The starting design is a 77-residue helical minibinder that lays its first helix against the target, a sulfurtransferase of the TusA family. Every structure and every effect on binding described here is computed, not measured in an experiment.

Target sequence: MSHADWEDVVDSPEELDDETAESLLEGAAAVQDMTGEVCPYPQIEAKKAIQRLESGDLLVQETDHVPSTENVPKSVEGEAEAQVWRSGDGLYRIFLRKA

Starting binder: PPPNELSEEDFRILIEIVPNMFESEYPQVLEEGELSEEDERLLREFVEDMLPELSEEIREYVFRESVRELRRRLRAR

Along that helix, binder I13, L14 and I17 cover target P40, Q43, I44, K47, K48 and S75, and binder M21 lies against target N71, K74 and S75. Binder D10, E16 and E25 form salt bridges with target K48, K47 and K74, respectively. Binder N20 hydrogen-bonds to the backbone of target S75, and S24 to target E77. Outside the helix, binder L6, M50, L51 and E53 rest on target Y41, C39, P40 and V38, in that order. Each mutant is made from the best design so far, called the parent sequence.

Does I17Q/M50H/L51K improve the modelled fit with the target?

No, predicted binding worsens greatly, and the mutant cannot be placed reliably. Binder I17 sits among target Q43, I44, K47 and S75, while M50 and L51 cover target C39 and P40. Making all three polar probably removes needed hydrophobic packing.

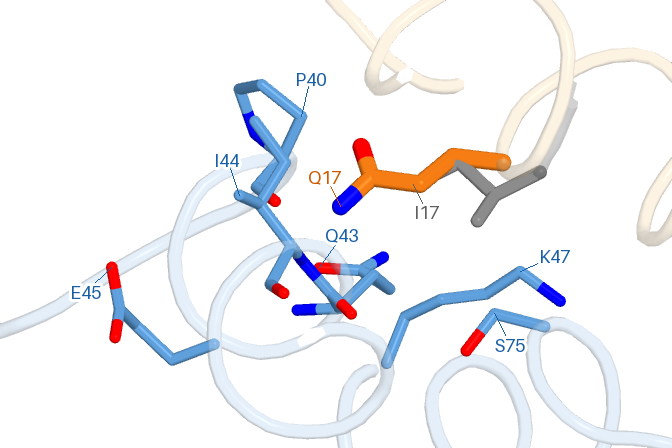
I17Q is overlaid on the parent's pose near target Q43, I44, K47 and S75, with the old side chain gray, the new one orange and target residues blue. Dashes in these pictures mark polar contacts in a single prediction; some don't hold up in repeat predictions, and the text doesn't count them.

Is I13A/N20T predicted to be a stronger binder?

Yes, it is computed to be stronger and becomes the parent sequence. Binder A13 keeps target K47 but gives up I44 and K48, and T20 loses the hydrogen bond to target S75. Binder E9 gains target K48, while L14 and E16 leave target P40 and K47. These changes, mostly losses, do not explain the gain, though alanine may let the helix settle more comfortably.

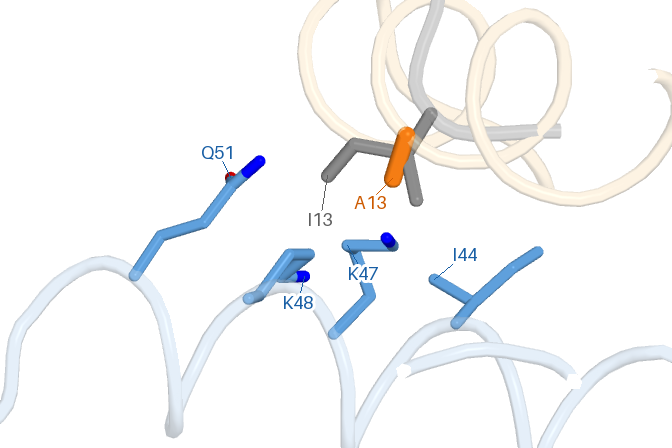
I13A is shown beside target I44, K47 and K48.

How is predicted binding affected by A13V/T20S/S24G?

Negatively, so the parent sequence stays. Binder V13 reaches target I44 and K48 again, but S20 has no lasting contact and G24 loses the hydrogen bond to target E77. The branched valine may crowd the interface, although the swaps cannot be separated here.

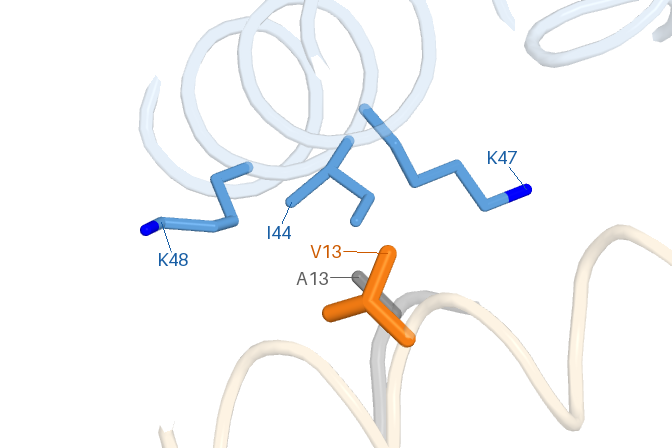
A13V is shown with target I44, K47 and K48.

Could you check whether E9G/D10F gives the target a stronger predicted partner than the parent sequence?

It gives a far weaker one in the model, with no dependable placement. In the parent, binder E9 leans on target K48, while D10 pairs with that lysine and touches target I44. Removing both acids probably sacrifices this charge match, and glycine may loosen the helix.

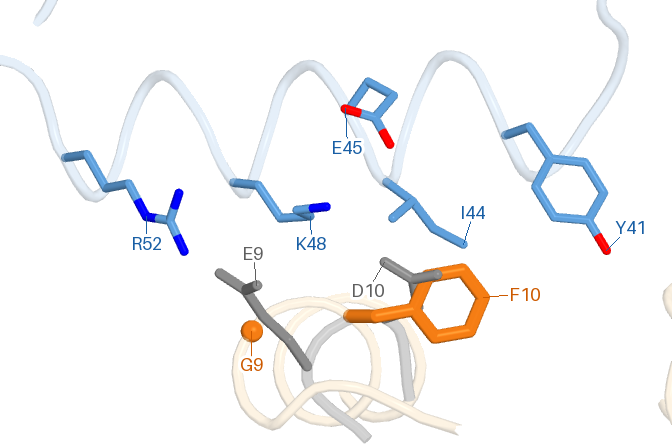
E9G and D10F are shown near target I44, E45 and K48.

Does E16Y/E25Q improve complementarity at the interface?

No, predicted binding worsens sharply. Binder position 16 trades a hydrogen bond to target Q51 for packing against target K47, and Q25 loses the salt bridge to target K74. The bulky ring, the lost pairing or both could be responsible.

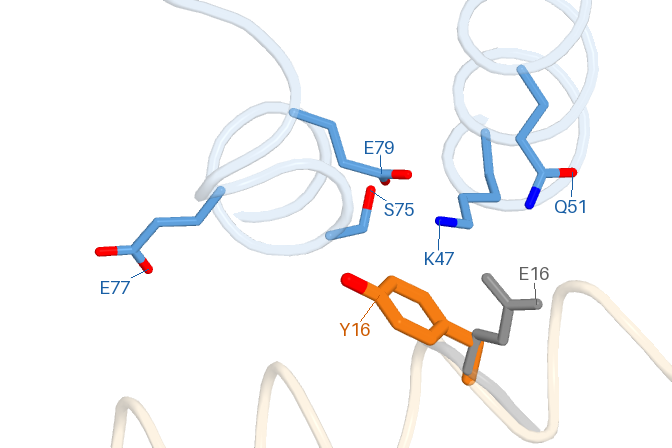
E16Y is shown near target K47, Q51 and E79.

Is the E16Q/S24G mutant expected to bind more strongly?

Yes, it is predicted to be stronger, and both swaps are carried forward. Binder Q16 only grazes target K47, and the hydrogen bonds from positions 16 and 24 to target Q51 and E77 disappear, so they seem dispensable. Removing a negative charge near target E79 may help in this setting, but that swap is not tested alone.

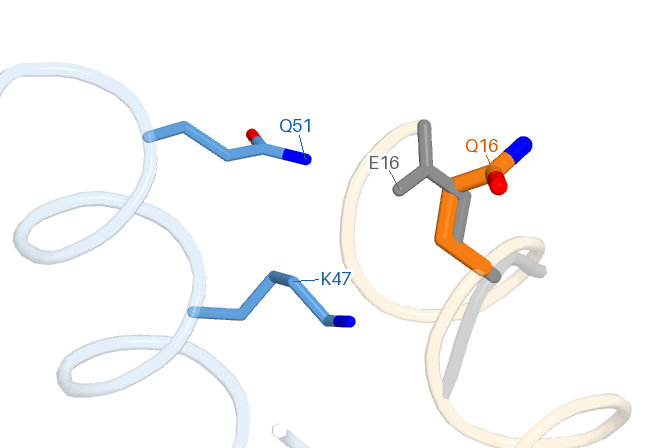
E16Q is shown with target K47 and Q51.

What does M21V/M50S do to predicted binding?

It harms it greatly. Binder M21 spans target N71, K74 and S75, whereas valine only skims the last two, and S50 scarcely reaches target C39. Binder L14 gains target P40 and I44, but this apparently cannot make up for the shortened side chains.

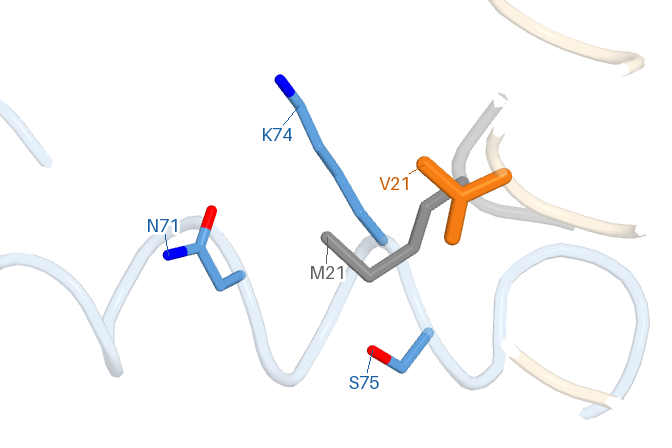
M21V is shown against target N71, K74 and S75.

Would A13V/I17V give the target a stronger partner in the model?

No, a weaker one is predicted. Binder V13 adds target I44 and K48, while V17 lets go of target Q43 and I44. Binder E9 also leaves target K48, though L14 gains target I44 and E25 bridges to target K74. Valine at 13 again accompanies a setback, suggesting that its extra bulk fits poorly.

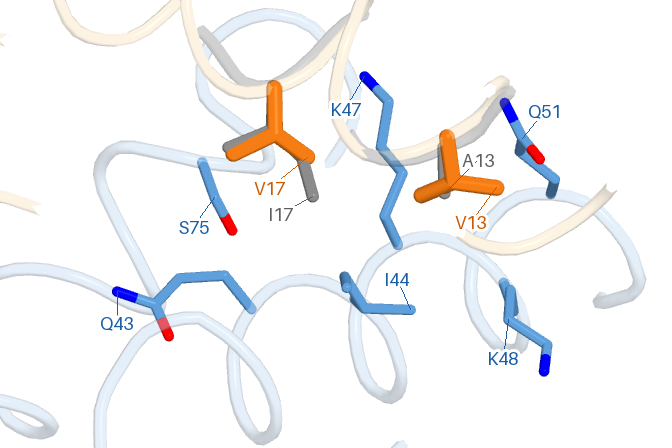
A13V and I17V are shown with target Q43, I44, K47, K48 and S75.

Does D10P/L51F make the surfaces fit better?

No, computed binding is much worse, and no convincing complex emerges. Proline removes the salt bridge from binder D10 to target K48 and may distort the helix. Phenylalanine may also be too large for the spot where binder L51 meets target P40.

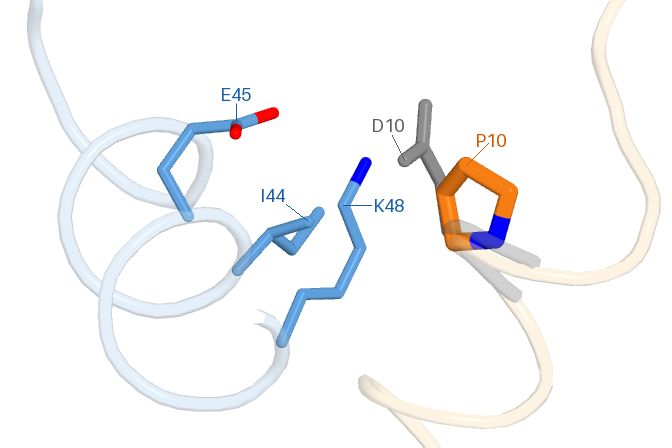
D10P is overlaid on the parent's pose beside target I44, E45 and K48.

Is P19A/M50L/E53N a stronger binder by prediction?

Yes, it is modelled as stronger and becomes the parent sequence. Binder L50 keeps the packing against target C39, and N53 hydrogen-bonds to that cysteine's backbone, where E53 only brushed target V38. Binder L14 and L54 now rest on target P40, with L14 also reaching target I44. Binder A19 makes no lasting contact, but replacing proline may steady the helix. Any of the three could contribute.

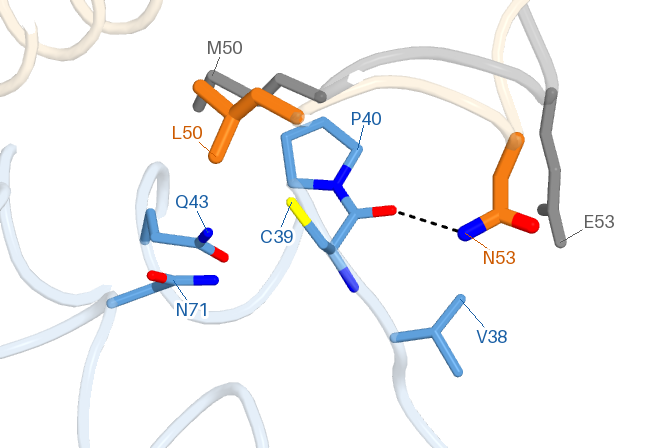
M50L and E53N are shown around target V38, C39 and P40.

How does computed binding respond to L6Q/A13G?

Very negatively, and the binder's position becomes uncertain. Binder L6 offers a hydrophobic surface to target Y41, which glutamine would probably match poorly. Glycine removes the methyl group that binder A13 sets against target K47, and it tends to destabilize helices.

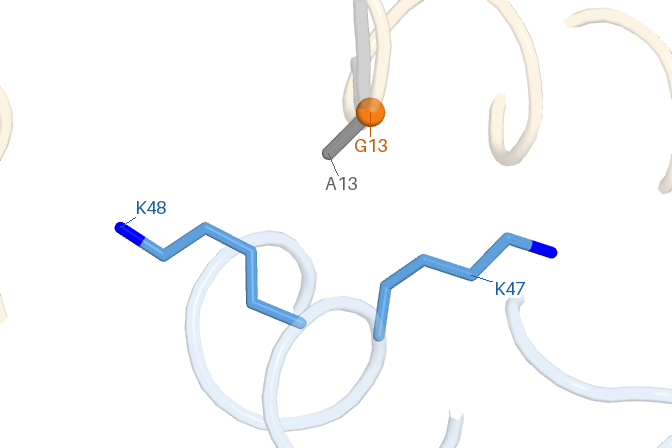
A13G is overlaid on the parent's pose near target K47 and K48.

Can you tell whether Q28E/L70I gives the target a stronger predicted partner?

It gives a roughly equivalent one in the model and is not kept. Binder positions 28 and 70, in the second and fourth helices, have no lasting target contact before or after, which probably explains the indifference.

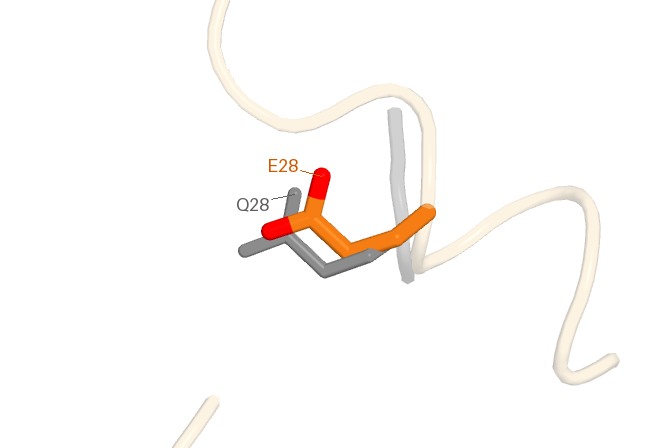
Q28E is shown with no target residue close enough to draw.

Does I17V/E25K/V62A improve complementarity with the target?

No, predicted binding is about unchanged, so the parent sequence stays. Binder V17 loses target I44 but holds Q43, K47 and S75, and binder Q16 gains target K47. Binder E25 only grazes target K74 in this parent, so reversing its charge may forfeit little. Binder position 62 stays out of contact.

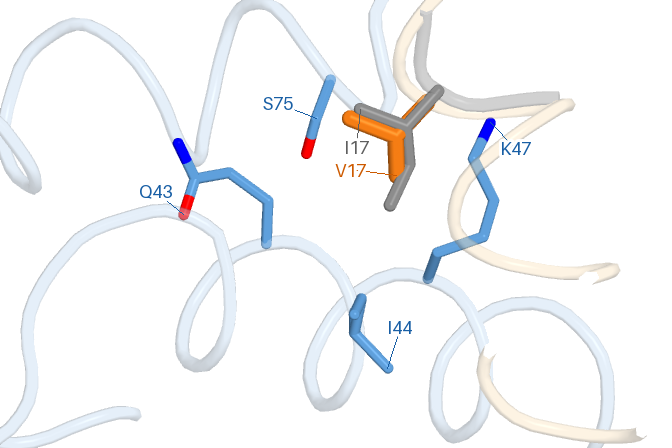
I17V is shown among target Q43, I44, K47 and S75.

Is D10K/E25N/L50V expected to be a stronger binder?

No, it is predicted to be far weaker, with no trustworthy arrangement on the target. Binder K10 puts a positive charge where aspartate paired with target K48, making repulsion a likely cause. Binder V50 may also fall short of target C39. Position 25 is less suspect, having just tolerated lysine.

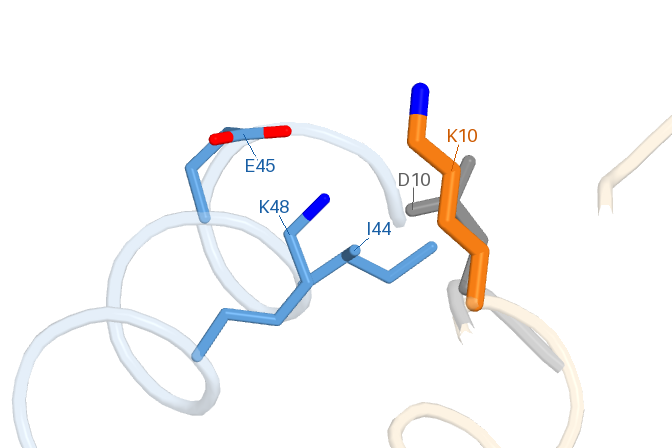
D10K is overlaid on the parent's pose near target I44, E45 and K48.

How is predicted binding affected by N4Y/I17V?

It isn't, really, and neither swap is kept. Binder Y4, like N4, does not engage the target. Binder V17 again loses target I44, while L6 picks it up and Q16 gains target K47, perhaps compensating. This tolerance points to valine at 13 as the likelier problem in A13V/I17V, though the parent has since changed.

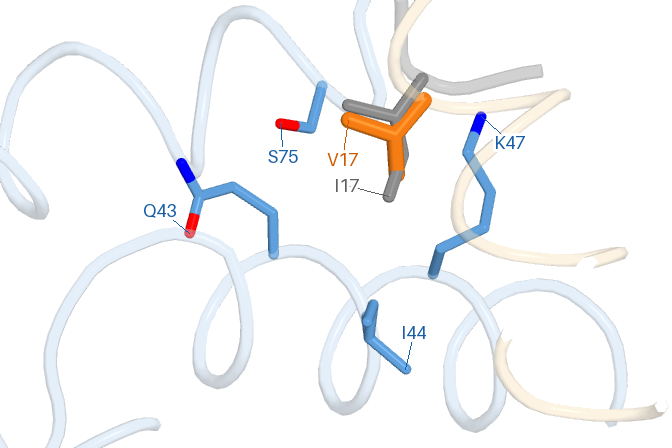
I17V is shown beside target Q43, I44, K47 and S75.

Could you check whether E9D/Q16E/N53L makes a stronger modelled partner than the parent sequence?

It makes a comparable one by prediction, so the parent stays. The shorter binder D9 hardly reaches target K48, E16 regains the hydrogen bond to target Q51, and L53 exchanges the bond to target C39 for packing against target V38. These trades may cancel, and neither binder Q16 nor N53 appears essential.

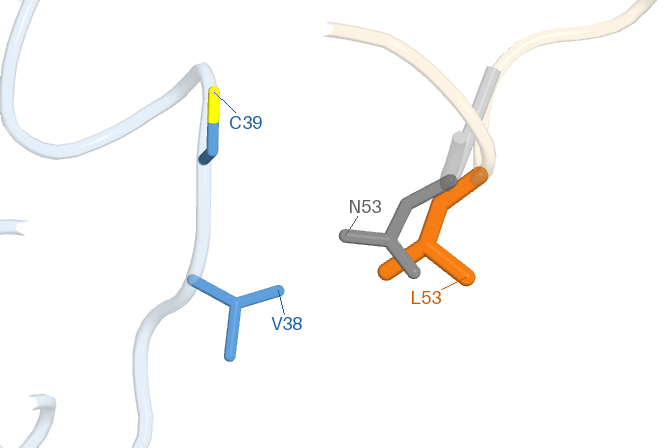
N53L is shown with target V38 and C39.

Does L14I/Q16A/I17D improve the fit at the interface?

No, predicted binding drops steeply, and the model cannot settle on a complex. Binder D17 puts a charge where isoleucine packed among target Q43, I44, K47 and S75, and burying it is probably costly despite the nearby lysine. Binder I14 could also disturb packing against target P40 and I44, while the replaced Q16 only brushed target K47.

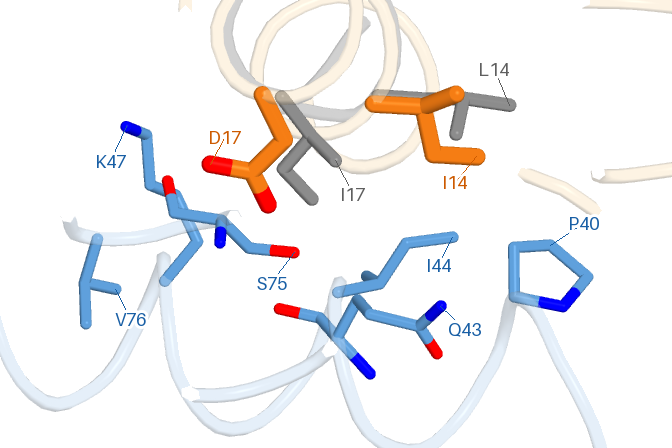
L14I and I17D are overlaid on the parent's pose near target P40, Q43, I44, K47 and S75.

Is the E5F/E9Q/D10T mutant predicted to bind more strongly?

No, it is computed to be far weaker and has no reliable placement. Binder E5 has no lasting contact to lose, but E9 and D10 both meet target K48. Neutralizing them probably removes an important attraction, as with E9G/D10F.

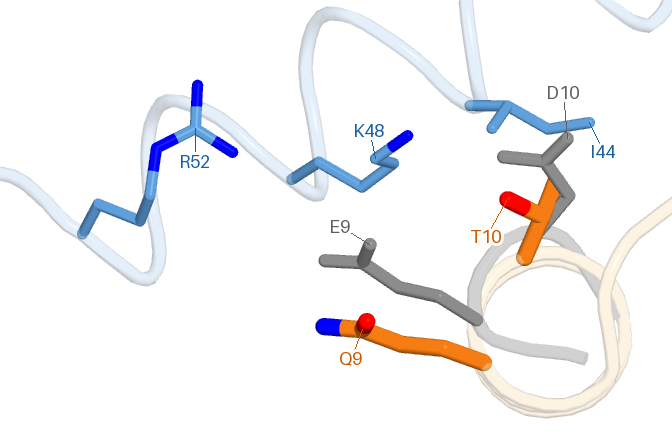
E9Q and D10T are shown near target I44, K48 and R52.

Which design comes out best overall?

It is the one carrying I13A/E16Q/P19A/N20T/S24G/M50L/E53N. Its interface is modelled with confidence, and its predicted binding is far better than that of the starting design.

Final binder: PPPNELSEEDFRALIQIVATMFEGEYPQVLEEGELSEEDERLLREFVEDLLPNLSEEIREYVFRESVRELRRRLRAR

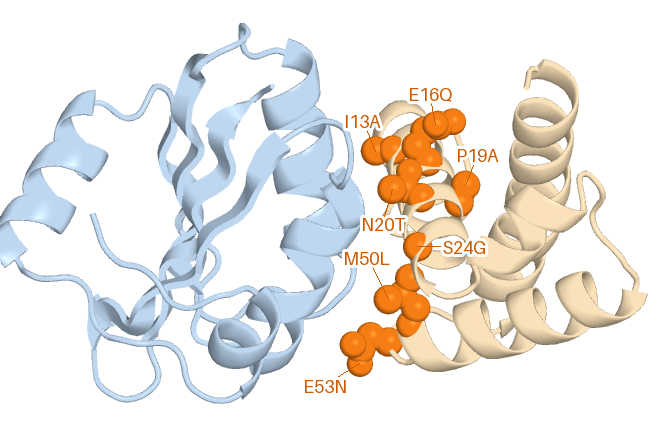
The whole final complex is shown with the target pale blue, the binder pale orange and side chains that differ from the start as orange spheres.

What does this target want from a binder?

The predictions favor hydrophobic packing with an acidic edge. Binder I17 fills the site among target Q43, I44, K47 and S75, where valine can also serve, and the long M21 reaches target N71, K74 and S75. Leucines cover the rest: binder L6 on target Y41, L14 on target P40 and I44, L50 on target C39, and L51 and L54 on target P40.

They also favor an acid at binder position 10, facing target K48. Every mutant that replaces it fares far worse, though always alongside other swaps. Alanine appears to suit binder position 13 better than branched residues. Position 53 can offer either asparagine to the backbone of target C39 or leucine to target V38, and position 16 accepts glutamine or glutamate.

The predictions argue against polar or charged replacements in the hydrophobic patch, shortening binder positions 21 and 50 together, and glycine or proline where binder positions 9, 10 and 13 meet the target. Since the swaps come in groups, each of these preferences is an inference.